The starting design is a helical minibinder of 76 residues that rests its first two helices against the target, a GntR family transcriptional regulator from Ruminococcus.

Target sequence: MFQIDAMSREPVYEQIIHQMEQFILTDVLQPEAQIPSVRSVSMTNSINPRTILKAYTELDARGLIQSVPGKGYYVCADAQQKLLEKGREKMKDLTEMLTALAMAGVTKEEITACVEQAFTEAKELQKGGSQA

Starting binder sequence: GLTEEEIDFIEDDFLALLSKFMPDDAFWERYERLVNAKNKEEFEAAYRWFMENLKGEKYAEMRELLERLREFFMEQ

Predicted structure:
């Protein structure tokens, strides 16, 4: 399920968080779906269970997943909605970043090319999540 | 004996409660000693440490889960 890159500058637990958020956003993990146990992920990926639990604890704190006693972890019913709302809240941050880039001399054409690449990559991730 | 799936649920339940009530690194170090115990003496030492630190009604569920893990380990 997870694709962990031990050579990445991104800590393993952050990789797990980001991949989980992506699975939720692309409907790979639907609302109320059961998530693999900490032990199962640890064994399958050869990752310390504390690292997995750190990621799951953070996702729980964000209200994206929850522990159900005796039954494991589940995606919260409103997790996808929360992620979509959080993404849209970042539009002001994006405007500030683009303003700083423009003041530094980055052209509108360079920024537009970056935007086009980002949307292409997003479509590829969504097709991969929805394709059998 | 307990199945692998039942052990998964017991461990996940214990870890969830540990994360909720006891974020201290000392508890995580003791948990690692518990699950990585190589013999009965190492397991019993970690188990007893938890029982001394999980007193009271608040932690009754955690103690019950530990007892189930101890029963599984002793069947090995």
């Amino acid at each position: 399920m997870f694709q962990i890159d031990a050579m990445s500058r991104e800590p393993v637990y952050e990789q797990i968080i980001h991949q989980m958020e992506q699975f939720i956003l692309t409907d790979v993990l639907q609302p109320e779906a059961q998530i693999p146990s900490v032990r199962s992920v640890s064994m399958t990926n050869s990752i310390n269970p504390r690292t997995i639990l750190k990621a799951y604890t953070e996702l729980d704190a964000r209200g994206l997943i929850q522990s159900v006693p005796g039954k494991g972890y589940y995606v919260c019913a409103d997790a996808q909605q929360k992620l979509l709302e959080k993404g849209r809240e970042k539009m002001k941050d994006l405007t500030e970043m683009l303003t700083a880039l423009a003041m530094a001399g980055v052209t509108k054409e360079e920024i537009t090319a970056c935007v086009e690449q980002a949307f292409t990559e997003a479509k590829e991730l969504q097709k991969g999540g929805s394709q059998a | 004996g307990l199945t692998e799936e039942e052990i998964d649920f017991i461990e996940d339940d214990f870890l969830a409660l540990l994360s909720k009530f006891m974020p201290d690194d000392a508890f995580w170090e003791r948990y690692e000693r518990l699950v990585n115990a190589k013999n009965k003496e190492e397991f019993e030492a970690a188990y007893r440490w938890f029982m001394e630190n999980l007193k009271g009604e608040k932690y009754a569920e955690m103690r019950e889960l530990l007892e189930r893990l101890r029963e599984f380990f002793m069947e090995q």

On the binder's first helix, Glu4, Asp8 and Glu11 form salt bridges with target Arg39. Binder Asp12 hydrogen-bonds to the backbone of target Val38, while binder Phe9 and Asp13 lie against the target's Pro69 to Lys71 stretch. From the second helix, Asp25 pairs with target Arg50, and Trp28 covers target Arg50 and Leu53.

All structures and outcomes here come from computational prediction, not from laboratory measurement.

## Design 1: Asp12Ala

Problem: Binder Asp12 sits against target Ser37 and Val38, hydrogen-bonding to the Val38 backbone. What does Asp12Ala do?

Solution: The change is predicted to be deleterious. No reliable binding pose emerges, plausibly because alanine's methyl group cannot accept the hydrogen bond.

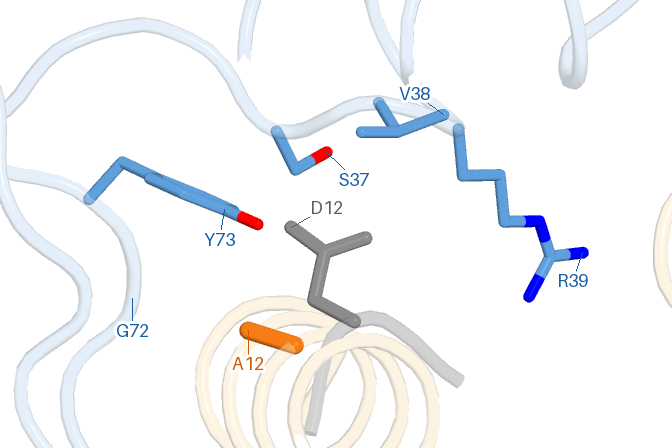
Asp12Ala is shown near target Ser37, Val38 and Arg39, with the old side chain gray, the new one orange and target residues blue. Only one of the repeated predictions is pictured each time, with dashes for its possible hydrogen bonds; the text follows the consensus of the predictions, so the two can differ.

## Design 2: Asp12Pro

Problem: How does Asp12Pro fare at the same contact with target Ser37 and Val38?

Solution: This design is a poorer predicted binder than the start, and its placement is uncertain. Proline lacks the carboxylate and may also distort the first helix.

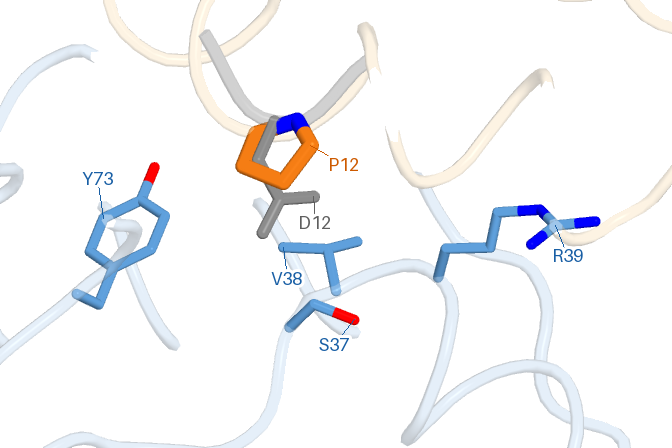
Asp12Pro is overlaid on the earlier pose, beside target Ser37, Val38 and Arg39.

## Design 3: Asp12Leu

Problem: Asp12Leu offers target Ser37 and Val38 a nonpolar side chain shaped much like aspartate. What follows?

Solution: Predicted binding is poorer, with no dependable pose. Together, the three replacements suggest that this site needs aspartate's hydrogen bonding more than its shape.

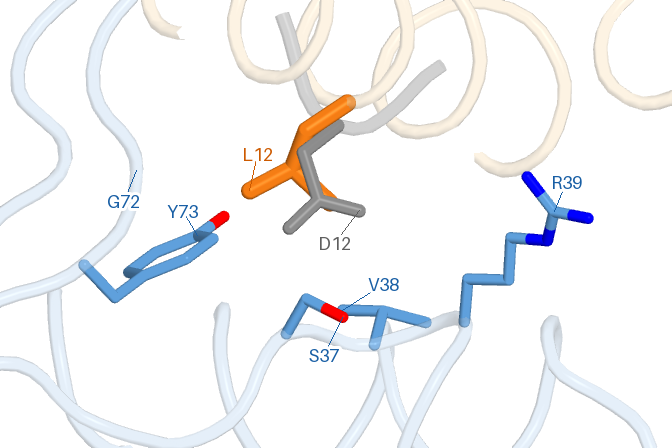
Asp12Leu appears with target Ser37, Val38 and Tyr73.

## Design 4: Asp13Leu

Problem: Binder Asp13 touches target Pro69 and hydrogen-bonds to the Gly70 backbone. What is the effect of Asp13Leu?

Solution: It is predicted to be deleterious. The binder cannot be placed with confidence, perhaps because leucine gives the target loop's backbone no polar partner.

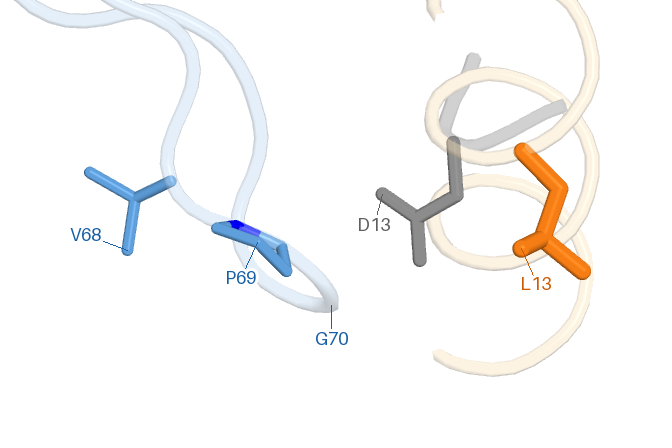
Asp13Leu is drawn beside target Val68, Pro69 and Gly70.

## Design 5: Leu15Arg

Problem: Binder Leu15 only grazes target Val38 and Leu53. How does Leu15Arg compare?

Solution: The result is a poorer predicted binder whose pose is unresolved. A long, charged side chain probably suits these nonpolar neighbours badly.

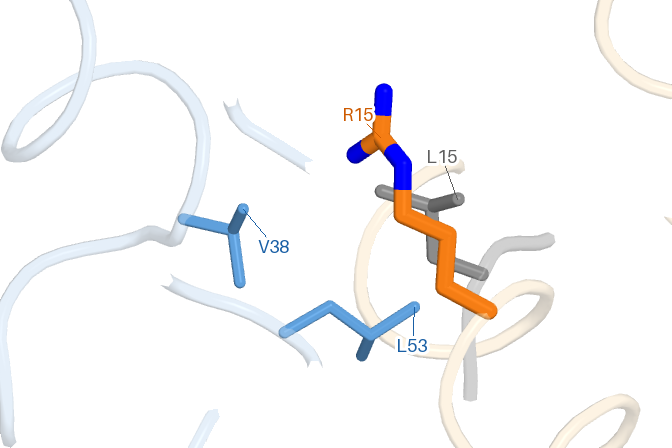
Leu15Arg is shown with target Val38 and Leu53.

## Design 6: Asp25Tyr

Problem: Binder Asp25, on the second helix, forms a salt bridge with target Arg50. What happens with Asp25Tyr?

Solution: The change is predicted to be roughly neutral, so the start remains the working design. Tyrosine cannot make the salt bridge, which hints that it is dispensable, but the pose is too uncertain to explain the result.

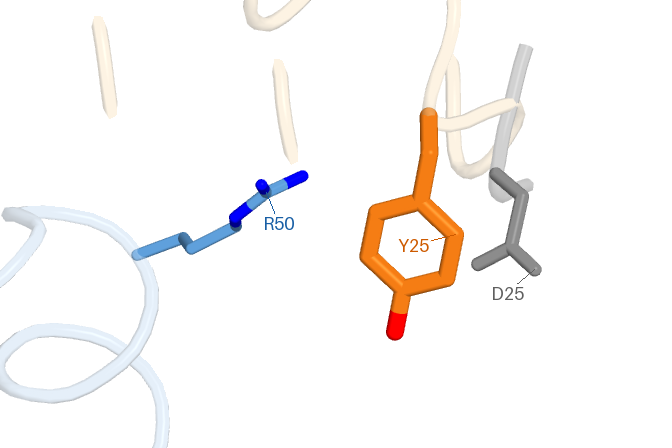
Asp25Tyr appears next to target Arg50.

## Design 7: Glu4Gln and Phe9Gln

Problem: Binder Glu4 pairs with target Arg39, and binder Phe9 rests on target Gly70 and Lys71. What do Glu4Gln and Phe9Gln do together?

Solution: They make a poorer predicted binder, without a trustworthy pose. Losing the charge, the nonpolar ring or both could be responsible.

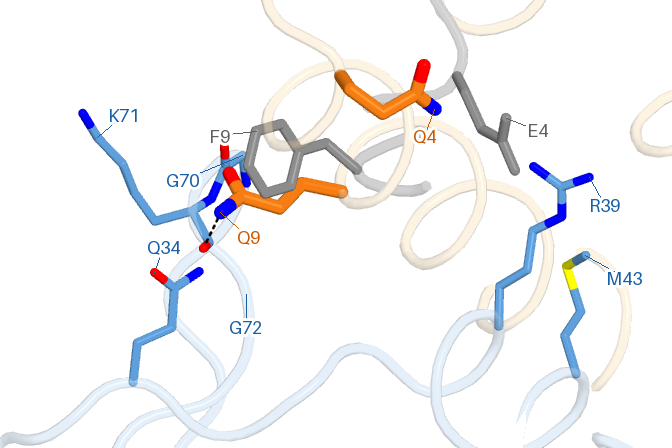
Glu4Gln and Phe9Gln are drawn with target Arg39, Gly70 and Lys71.

## Design 8: Phe9Ile and Glu11Ala

Problem: Binder Phe9 lies on target Gly70 and Lys71, while binder Glu11 forms a salt bridge with target Arg39. How does combining Phe9Ile and Glu11Ala turn out?

Solution: This is a better predicted binder and becomes the working design. Ile9 keeps the same partners, and Ala11 just brushes Arg39. Elsewhere, binder Asp8 gains a hydrogen bond to target Ser37, binder Asp12 gains one to the Arg39 backbone, and binder Tyr31 meets target Pro49. Smaller side chains may let the binder settle more snugly, though neither change can be credited alone.

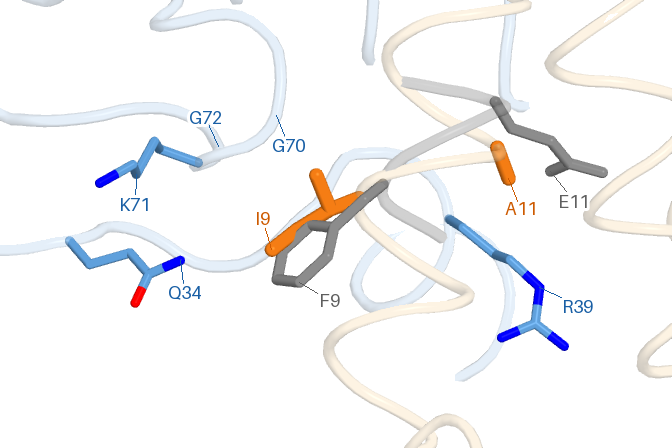
Phe9Ile and Glu11Ala are shown with target Arg39, Gly70 and Lys71.

## Design 9: Asp8Asn

Problem: Binder Asp8 now lies against target Ser37 and Arg39, with a hydrogen bond to the first and a salt bridge to the second. What does Asp8Asn do?

Solution: The change is predicted to be beneficial and is carried forward. Asn8 still touches Ser37 and hydrogen-bonds to Arg39. With binder Glu4 and Asp12 nearby, a neutral amide may preserve polar contact while easing the crowding of negative charge.

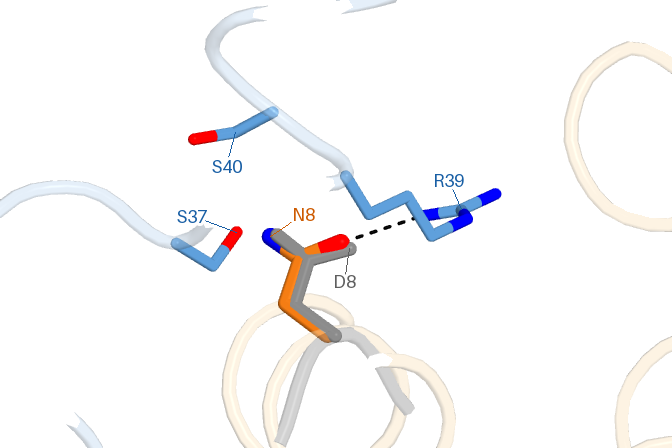
Asp8Asn appears beside target Ser37, Arg39 and Ser40.

## Design 10: Asn36His

Problem: On the binder's second helix, Asn36 makes only faint contact with target Ser42 and Met43. What comes of Asn36His?

Solution: A better predicted binder results, and His36 joins the working design. It hydrogen-bonds to both the backbone and side chain of Ser42, although binder Val35 loses contact with target Arg39. Histidine's extra reach likely brings its polar atoms within bonding distance.

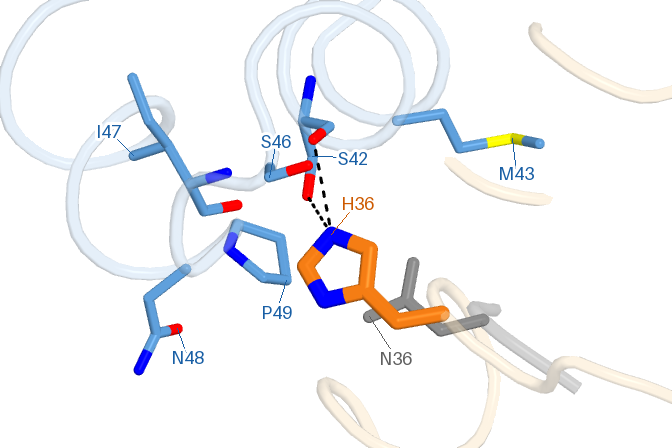
Asn36His is drawn near target Ser42, Met43 and Ile47.

## Design 11: Leu69Asn

Problem: Binder Leu69, in the fourth helix, has no consistent contact with the target. How does Leu69Asn fare?

Solution: It is predicted to be strongly deleterious. Asn69 makes no steady contact either, yet binder Glu32 stops packing against target Asn48, and binder His36 loses its bond to the target's Ser42 backbone. The effect seems indirect: leucine may support the fold that positions the second helix.

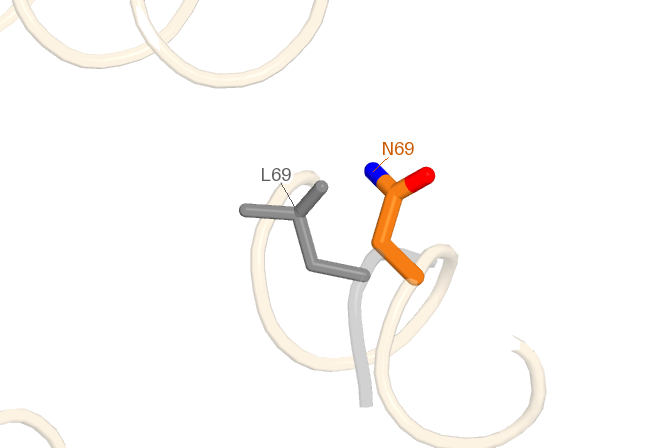
Leu69Asn is shown with the old binder overlaid on the new pose and no target residue near enough to draw.

## Design 12: His36Arg

Problem: Binder His36 hydrogen-bonds to the backbone and side chain of target Ser42. What is the effect of His36Arg?

Solution: Arginine gives a poorer predicted binder. It bonds to the backbone of target Ile47 instead, and the packing of binder Glu32 against target Asn48 disappears. Arginine may be too long and flexible to engage Ser42 as histidine does.

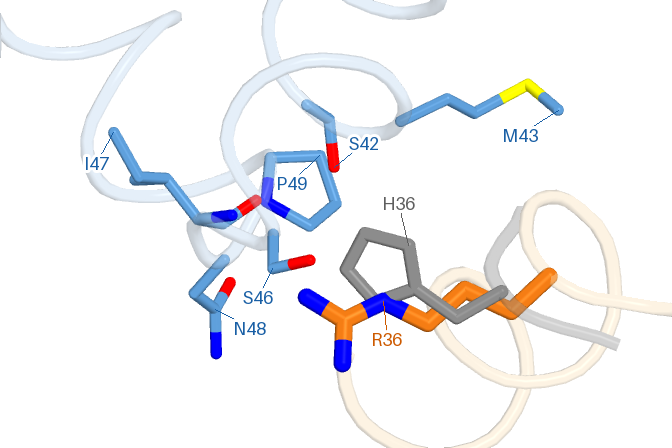
His36Arg appears with target Ser42, Ile47 and Asn48.

## Design 13: Ile9Leu and His36Val

Problem: Binder Ile9 contacts target Gly70 and Lys71, and binder His36 bonds to target Ser42. What follows from Ile9Leu with His36Val?

Solution: The design is a far poorer predicted binder. Leu9 retains only Lys71, while Val36 leans on target Met43 and makes no bonds to Ser42. Both losses may matter, but their shares cannot be separated.

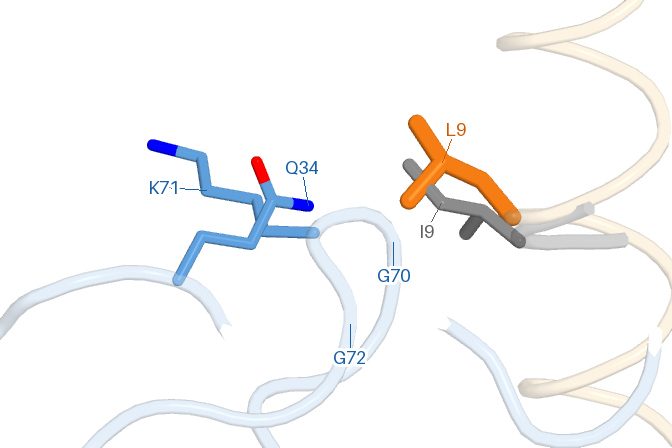
Ile9Leu is drawn beside target Gln34, Gly70 and Lys71.

## Design 14: Leu15Ile

Problem: In the working design, binder Leu15 nestles against target Val38 and Leu53. How does Leu15Ile compare?

Solution: The swap is predicted to be deleterious. Ile15 reaches only Val38, and binder His36 loses its hydrogen bonds to target Ser42. Branching closer to the backbone may fill this patch less well and shift how the binder sits.

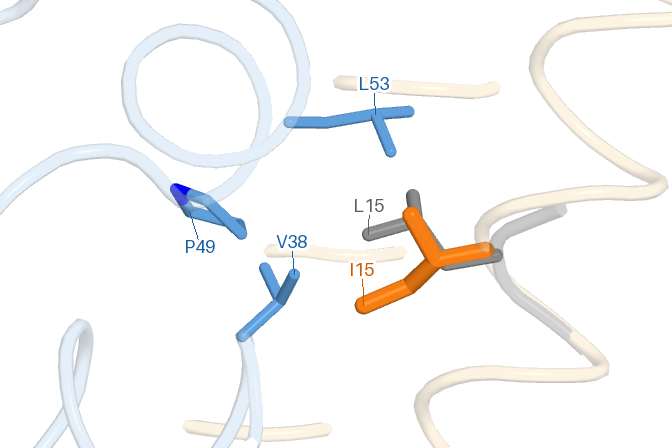
Leu15Ile is shown near target Val38, Pro49 and Leu53.

## Design 15: Trp28Phe and Glu32Ser

Problem: Binder Trp28 covers target Arg50 and Leu53. Binder Glu32 touches target Asn48 and Pro49, hydrogen-bonding to Asn48. What do Trp28Phe and Glu32Ser do together?

Solution: The pair is predicted to be about neutral and is not kept. Phe28 retains Arg50, Ser32 retains Pro49, and binder Val35 gains contact with target Met43. That gain may offset the losses, or the lost contacts may contribute little.

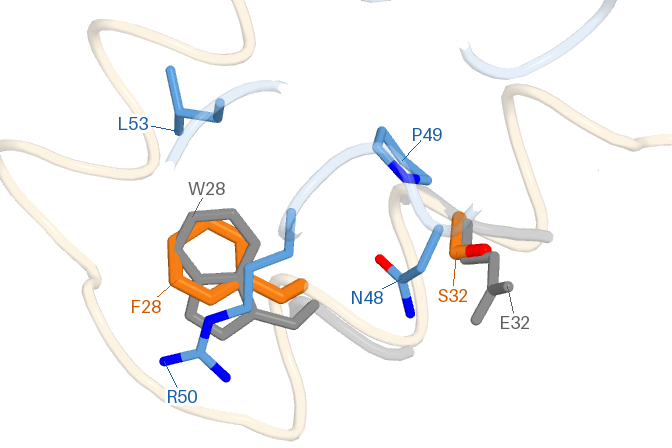
Trp28Phe and Glu32Ser appear with target Asn48, Pro49, Arg50 and Leu53.

## Design 16: Leu15Gln

Problem: Leu15Gln puts an amide where the binder's leucine meets target Val38 and Leu53. What happens?

Solution: This design is a poorer predicted binder. Gln15 touches both residues, so the contacts alone do not explain the result. Placing a polar group against nonpolar side chains probably carries a cost.

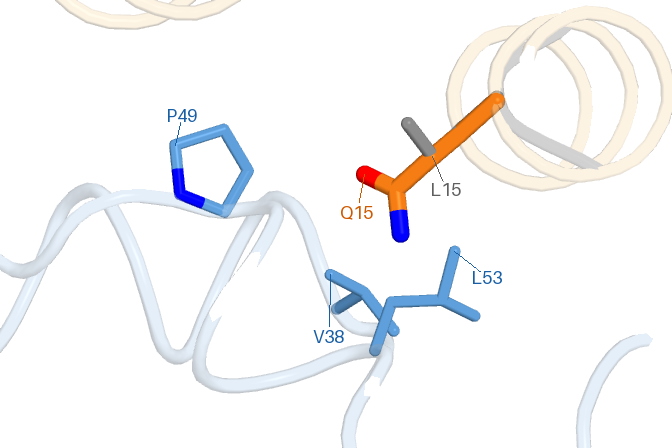
Leu15Gln is drawn with target Val38, Pro49 and Leu53.

## What the target wants

The overall best is design 10, which carries Asp8Asn, Phe9Ile, Glu11Ala and Asn36His. It is a far better predicted binder than the start, with a confidently modelled interface.

Final binder sequence: GLTEEEINIIADDFLALLSKFMPDDAFWERYERLVHAKNKEEFEAAYRWFMENLKGEKYAEMRELLERLREFFMEQ

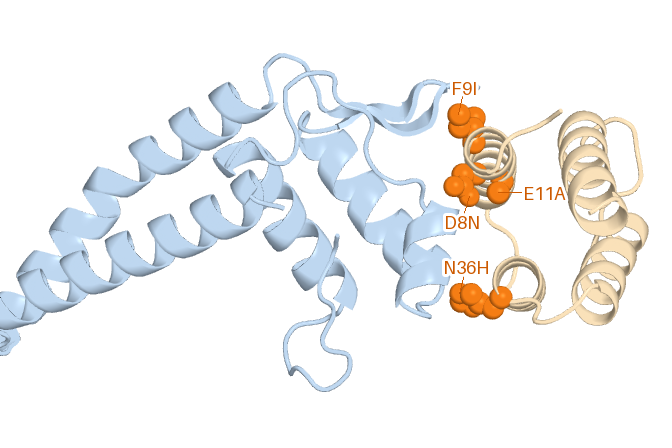
The whole final complex shows the target in pale blue and the binder in pale orange, with side chains that differ from the start as orange spheres.

The predictions favor polar side chains that meet the target's backbone: binder Asp12 at target Val38 and Arg39, Asp13 at target Gly70, and His36 at target Ser42. They also favor nonpolar side chains of a particular shape, with binder Leu15 on target Val38 and Leu53 and, less certainly, Ile9 on target Gly70 and Lys71.

Around target Arg39, more acid is not necessarily better, since the favored binder keeps Glu4 alongside neutral Asn8 and Ala11. Binder positions 25, 28 and 32, facing the target's Asn48 to Leu53 region, appear more tolerant, on limited evidence.

The predictions argue against nonpolar replacements for binder Asp12 or Asp13, polar or beta-branched replacements for Leu15, and arginine in place of His36. They also favor keeping Leu69 nonpolar, even though it lies outside the interface.